Editing a nanobody against a MarR family regulator

The starting design is a 126-residue nanobody that sits against two helices and an adjoining loop of a MarR family winged helix-turn-helix transcriptional regulator from Rhodococcus. Every structure and outcome here comes from a computational prediction, and none has been tested by experiment.

Target sequence: MQLLDIHHRLGLEHRTLTRTIDSALRRHGLTHAKFEILDALVSATTAMAIVPLATKLQRHWTTTSSTVERLEAQGLVTRNKNPDNRRQSLVETTARGRAVYSAAQQSLLTLIESP

Starting nanobody: QVQLVESGGGLVQAGDSLRLSCAASGRTDNVILMGWFRQALGKEREFVAVIVVISGKPYYTDSVKGRFTISRDNAKNTVYLQMNSLKPEDTAVYYCARELELDDDDDDDGGLPVYWGQGTQVTVSS

A model of the two together, with the target as the first chain:
């Protein structure tokens, strides 16, 4: 049955690619979770609250909040109270966070373009 | 084993220009970001500008956009900060910084390792 062999092969290729990406991100001080939050924030071009951000990433809001706290500790994002809803914090990238994201993104693109 | 030496600071009047230089010696193959931070008296050190090494793309804090330009000379392992239209609010000690790759064995709790220069004073009188 070739279908099981194909499925196994795709699984091996997926895990190899995942390790390569994670290694490149780690060299930039990022996990996959941190990178995807930075990517979402850069793409949005505006500050986002935690729940909309978590929804966009299809993750639980507690996981997203924890990752945002780690990004804030690295100086890559900021959290500020929403002036229109003080129960809500808005997240946005810092200029340094955009620089780190850009460096990581370019490194990943170089991996894809280099056979 | 990276040594960073800043130069070009001084006392100027509002509206003047200055050019800071940061020459580096030592290992350069693990640098992700090159740039400048500043610290005014009684305040925390703040980000000013960086160049992303792999792409050459610059990033600036909002208060200096349009007035400051960061550039580099790879042959001299030197980073420059051209500061135009200086304001008294720009008065600070300016620090050159290099942010480095995490090693496989490095602790990633605090983000990227940073090497700092000793700083150069910029004073802008009104």
């Amino acid at each position: 049955m070739q279908l099981l062999d194909i499925h196994h092969r795709l699984g091996l290729e997926h895990r190899t690619l995942t390790r390569t990406i994670d290694s490149a991100l780690r060299r930039h001080g990022l996990t996959h979770a941190k990178f995807e939050i930075l990517d979402a924030l850069v793409s949005a071009t505006t500050a986002m609250a935690i729940v909309p951000l978590a929804t966009k990433l299809q993750r639980h809001w507690t996981t997203t909040s924890s990752t945002v706290e780690r990004l804030e500790a690295q100086g890559l994002v900021t959290r500020n109270k929403n002036p229109d809803n003080r129960r809500q914090s808005l997240v946005e990238t810092t200029a340094r966070g955009r620089a780190v994201y850009s460096a990581a993104q370019q490194s990943l693109l170089t991996l894809i373009e280099s056979p | 084993q990276v040594q960073l030496v800043e130069s070009g600071g001084g006392l100027v009047q509002a509206g003047d220009s200055l050019r800071l230089s940061c020459a580096a010696s030592g290992r350069t193959d693990n640098v992700i970001l090159m740039g400048w931070f500043r610290q005014a008296l009684g305040k925390e050190r703040e980000f000013v500008a960086v160049i992303v090494v792999i792409s050459g793309k610059p990033y600036y804090t909002d208060s200096v956009k349009g007035r400051f330009t960061i550039s580099r000379d790879n042959a001299k392992n030197t980073v420059y900060l051209q500061m135009n239209s200086l304001k008294p609010e720009d008065t600070a000690v300016y620090y050159c910084a290099r942010e480095l790759e995490l090693d496989d064995d490095d602790d990633d709790d605090g983000g990227l390792p940073v090497y700092w220069g000793q700083g150069t004073q910029v004073t802008v009188s009104s």

Residues are numbered sequentially along each chain, not by an antibody scheme, and all edits are to the binder.

One target helix is covered by binder L33 in CDR1, framework F47, and V52, I54 and Y59 in CDR2, which together reach from target A95 to S107. Binder E99 forms a salt bridge with target R96 there, while binder K65 lies near the like-charged target R98. At the end of the other helix, binder I32 and L112 rest against target H28, and the aspartate-rich CDR3 hydrogen-bonds to target R26 and R27.

Design 1. The edits are L102→D + D106→V + G111→D, all in CDR3. Binder L102 leans on target R27 and shares a backbone hydrogen bond with it, D106 has a backbone hydrogen bond to target R26, and G111 grazes target Q74. Which way does the predicted affinity move? Result: Sharply downward. The binder no longer has a reliable placement. Losing the leucine or adding net charge to an already acidic loop could be responsible, but the three edits cannot be separated.

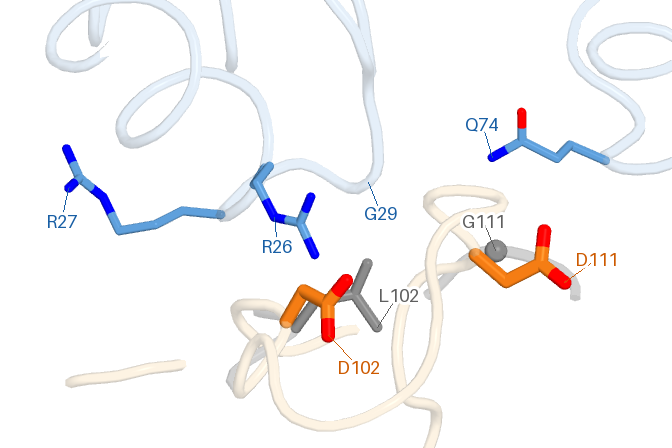
L102→D and G111→D near target R26, R27, G29 and Q74, with old side chains in gray, new ones in orange and target residues in blue. Each close-up shows one of several predicted models, with close polar atoms joined by dashes; the text counts only contacts that most of the models share.

Design 2. L102→I changes only the leucine that lies against target R27. Is this variant predicted to bind less well than the best design so far? Result: No, comparable binding is predicted, and the starting design stays. Isoleucine keeps the backbone bond to R27 but gives up the side-chain contact, and binder D103 loses its bond to target R26. A nonpolar residue of the same size seems sufficient here.

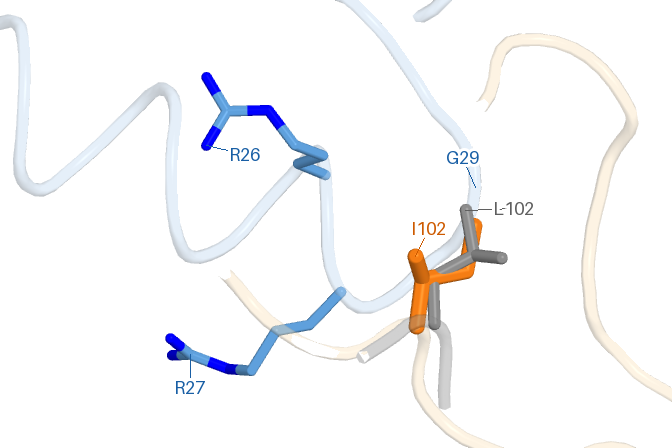
L102→I beside target R26, R27 and G29.

Design 3. D108→V replaces a CDR3 aspartate that only brushes target R26. Does it improve predicted binding? Result: Yes, and this becomes the best design so far. The valine settles against the target loop at G29, L30 and T31. A small nonpolar side chain can probably cover this surface without the cost of stripping water from a carboxylate. D108→V is carried forward.

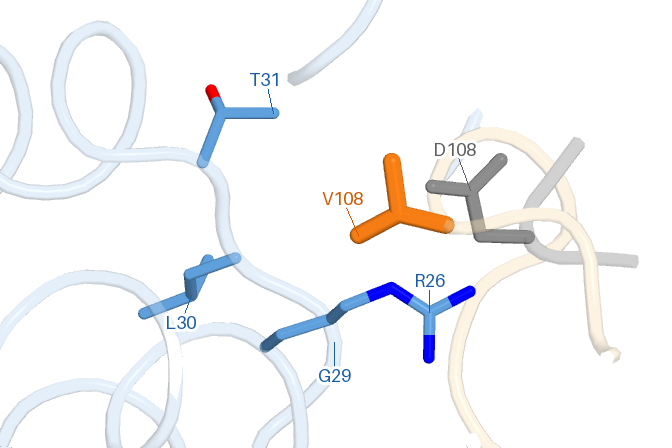
D108→V with target R26, G29, L30 and T31.

Design 4. In M34→I + I54→V + L100→G, only binder I54 starts with a steady contact, against target Q106. For predicted binding, is this an upgrade or a downgrade? Result: A large downgrade. V54 still meets Q106 and I34 stays off the target, while G100 skims target R27 and binder E101 comes to rest on it. These contacts do not explain the drop, which may arise within the binder.

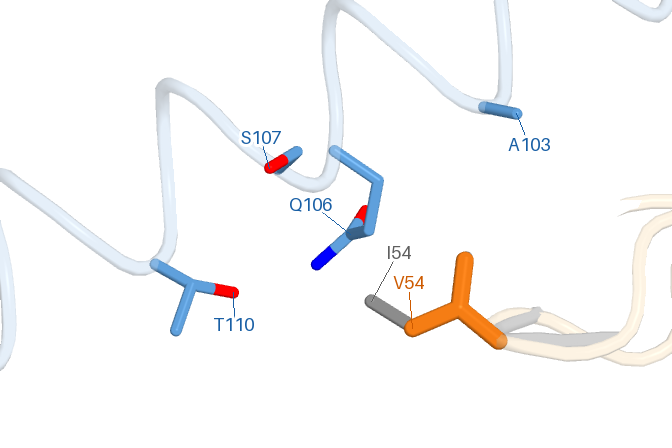
I54→V near target A103, Q106, S107 and T110.

Design 5. P113→K replaces a proline late in CDR3 that has no lasting contact with the target. In which direction does the computed affinity go? Result: Far downward. The model cannot place the binder with confidence. Proline restricts the backbone, so it may hold the loop in shape next to binder L112, which does touch the target.

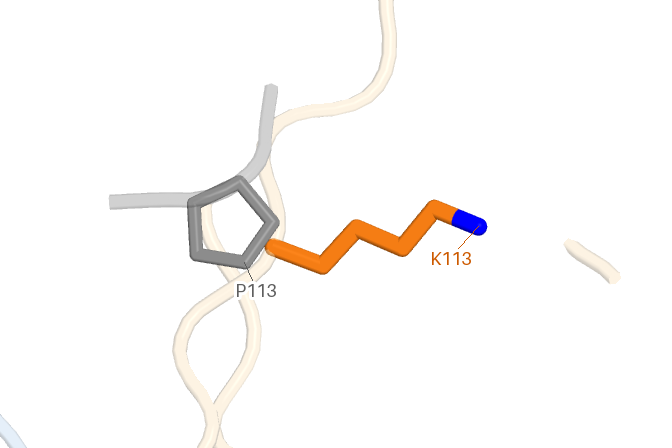
P113→K laid onto the earlier design's pose, with no target residue close enough to draw.

Design 6. The edits are I32→L + L102→D + V108→S. Binder I32 touches target H28, L102 now lies along target R26 and R27 with its backbone bond intact, and V108 covers target G29 to T31. Should this variant be expected to bind less well than the best design so far? Result: Yes, the predicted binding is much weaker. No dependable arrangement emerges. Two nonpolar contact residues turn polar at once, which is a plausible cause. L102→D has now appeared in two steep falls, though never alone.

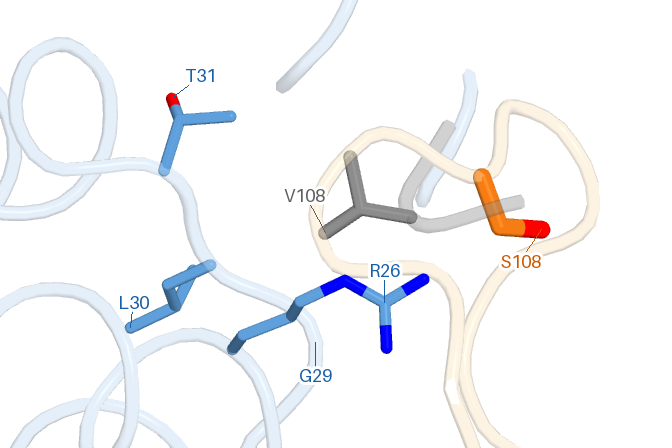
V108→S laid onto the earlier design's pose, beside target R26, G29, L30 and T31.

Design 7. I32→P + L33→R + D103→S alters binder residues that meet target H28, A99 and R26 respectively, the last through a backbone hydrogen bond. Does it improve modelled binding? Result: No, it makes it far worse. The docking becomes uncertain. Proline could distort CDR1, and arginine brings bulk and positive charge toward a small alanine near target R96, but no single edit can be blamed.

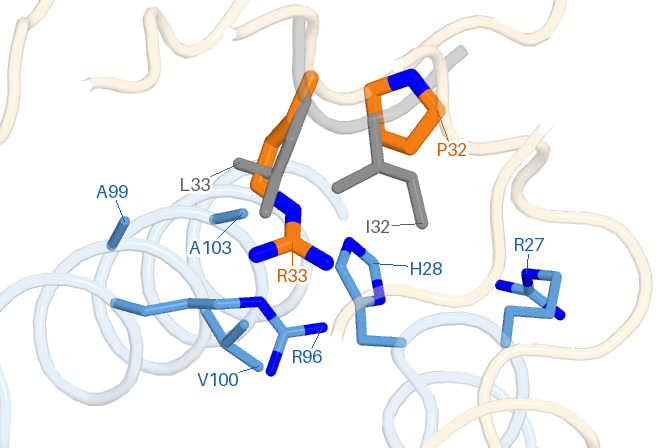
L33→R and I32→P laid onto the earlier design's pose, near target R27, H28, R96, A99, V100 and A103.

Design 8. I54→V, on its own, shortens the CDR2 side chain that touches target Q106. Is it a predicted upgrade or downgrade? Result: Neither; it is a sideways move and is not adopted. Valine keeps the Q106 contact, so the extra carbon appears dispensable. This edit is therefore unlikely to explain design 4.

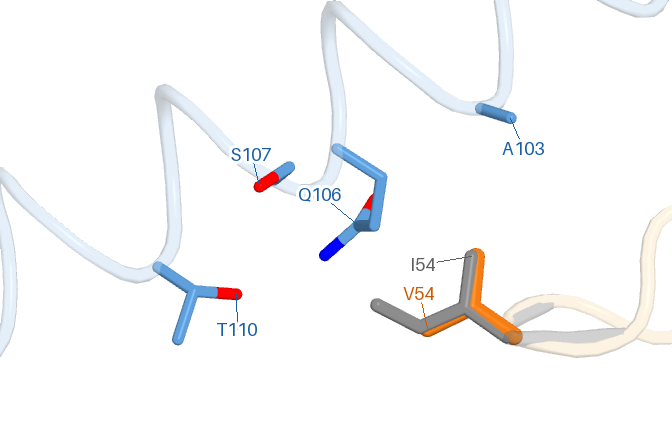
I54→V alone, with target A103, Q106, S107 and T110.

Design 9. L100→G, also on its own, removes a CDR3 side chain with no steady hold on the target. Where does the predicted affinity go? Result: Steeply downward. Glycine makes no steady contact either, and binder E101 again moves against target R27. This edit is enough to account for design 4. The leucine may brace CDR3 from within, whereas glycine would leave a gap and a more flexible backbone.

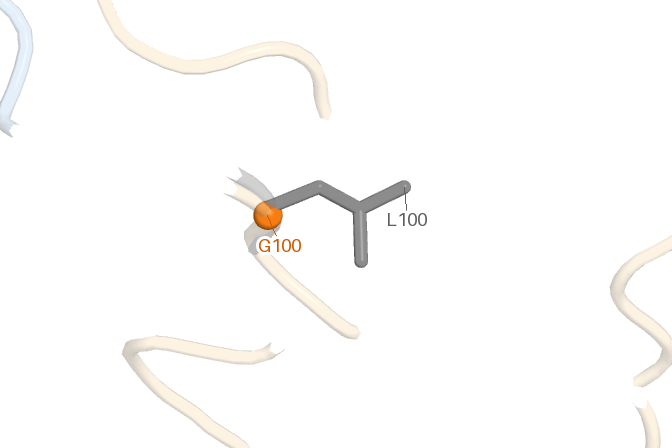
L100→G, with no target residue near enough to show.

Design 10. D29→F puts an aromatic ring in CDR1, where the aspartate has no regular target contact. Is the modelled binding poorer than for the best design so far? Result: No, similar binding is predicted, and the edit is left behind. The ring finds no partner on the target. Binder E101 meets target R27 here too, so that contact alone is unlikely to have caused the losses in designs 4 and 9.

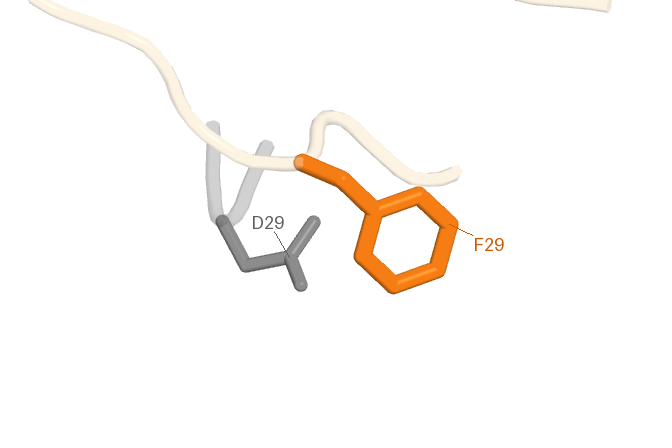
D29→F, with no target residue within drawing range.

Design 11. The edits are I54→V + Y59→F + G110→K. Binder I54 touches target Q106; Y59 lies across target R98, A99 and S102 and hydrogen-bonds to S102; G110 has no steady contact. Does the combination improve predicted binding? Result: Yes, and it becomes the best design so far, with all three edits carried forward. V54 keeps its contact, and F59 covers the same three residues without the hydrogen bond. K110 stays off the target but might offset some of the negative charge in CDR3. Since I54→V was neutral alone, the gain probably involves one or both of the others, though the contacts do not explain it.

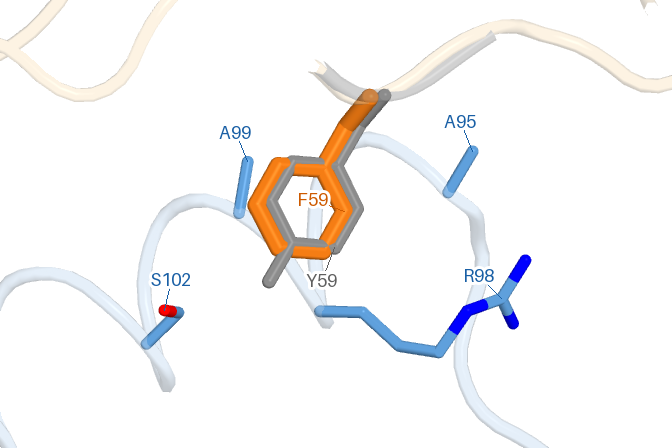
Y59→F against target A95, R98, A99 and S102.

Design 12. L112→D changes the CDR3 leucine that now rests on target H28 and G29. For computed binding, is that an upgrade or a downgrade? Result: A severe downgrade. The binder loses any well-defined position. The leucine probably fills a sheltered spot where a shorter, charged side chain is costly, even with target arginines nearby.

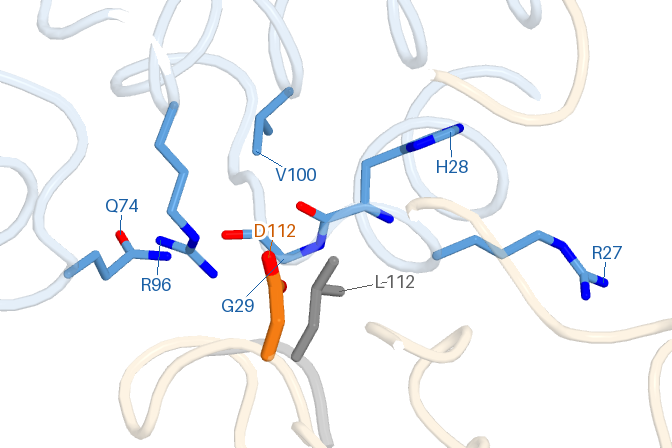
L112→D among target R27, H28, G29, Q74, R96 and V100.

Design 13. The edits are E99→Q + D104→E + V108→L. Binder E99 makes the salt bridge to target R96, D104 has a backbone hydrogen bond to target R26, and V108 sits on target G29, L30 and T31. Which way does the modelled affinity shift? Result: A long way downward. No trustworthy complex is predicted. Each edit looks conservative, yet glutamine cannot form the salt bridge and the two longer side chains may fit poorly. Their separate effects are unknown.

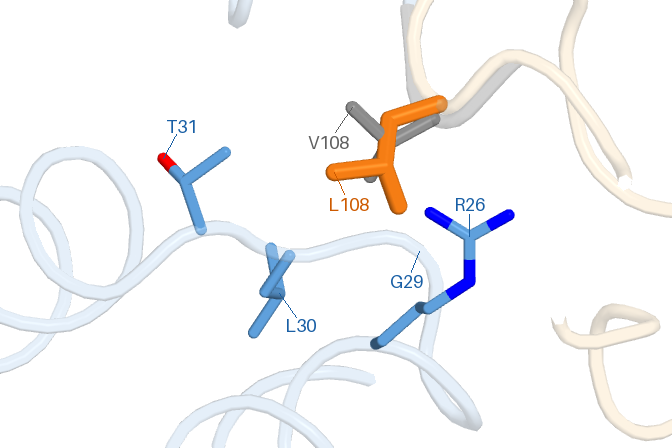
V108→L next to target R26, G29, L30 and T31.

Design 14. E101→P replaces a CDR3 glutamate that lightly touches target R27. Is this variant expected to bind less well than the best design so far? Result: No, about equal binding is expected, and design 11 stays. The proline rests against R27. The position seems to need no negative charge and to tolerate a stiffer backbone.

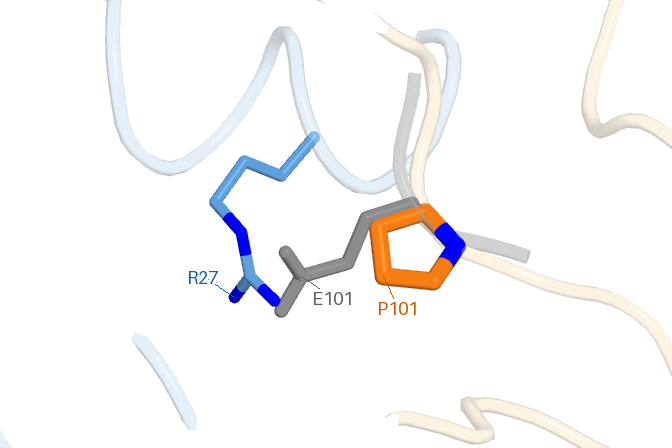
E101→P beside target R27.

Design 15. L102→W enlarges the binder residue that lies along target R26 and R27 and shares a backbone bond with R27. Does it improve predicted binding? Result: No, it makes it much worse. Tryptophan keeps those contacts and reaches target G29 as well. However, binder D103 and D106 lose their bonds to R26, and binder F37 loses its contact with target R96. The bulky ring probably displaces its neighbours, which the leucine-sized isoleucine does far less.

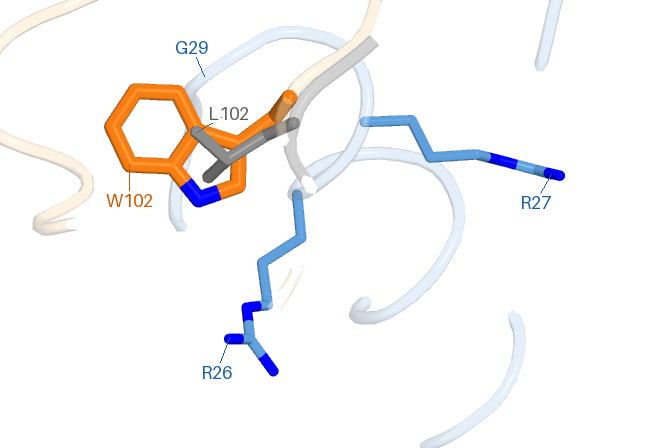
L102→W with target R26, R27 and G29.

The best design overall is design 11, carrying I54→V + Y59→F + D108→V + G110→K. It is predicted to bind far better than the starting design, with moderate confidence in the modelled interface.

Final nanobody: QVQLVESGGGLVQAGDSLRLSCAASGRTDNVILMGWFRQALGKEREFVAVIVVVSGKPFYTDSVKGRFTISRDNAKNTVYLQMNSLKPEDTAVYYCARELELDDDDDVDKGLPVYWGQGTQVTVSS

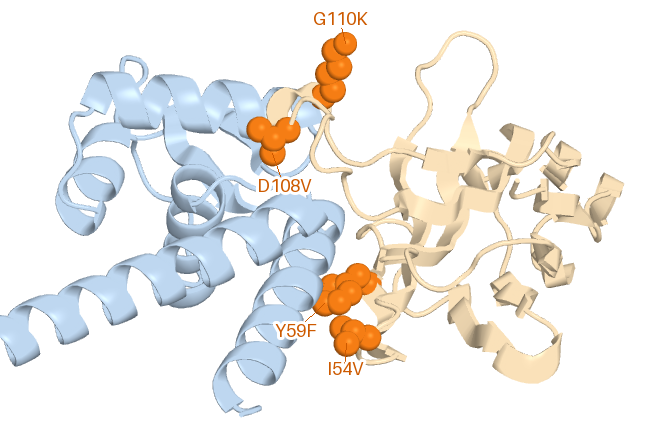
The whole final complex, with the target in pale blue, the binder in pale orange and the side chains that differ from the start as orange spheres.

Against this target, the predictions favor nonpolar side chains of modest size around target R26 to T31: valine at binder 108, leucine at 112, and leucine or isoleucine at 102. Binder I32 also touches this patch, at target H28. Polar contacts surround it, with backbone hydrogen bonds from binder D103, D104 and D106 to target R26 and salt bridges from binder E99 to target R96 and from binder D109 to target K34. None of those five acidic residues was edited alone.

Along target A95 to Q106, the favored design presents a nonpolar face of binder L33, F37, F47, V52, valine or isoleucine at 54, and an aromatic ring at 59 whose hydroxyl appears unnecessary. Binder 29 and 101 tolerate the changes tried. The predictions argue against tryptophan at binder 102, aspartate at 112 and, less certainly, aspartate at 102. They also favor keeping binder L100 and P113, which seem to support CDR3 without touching the target.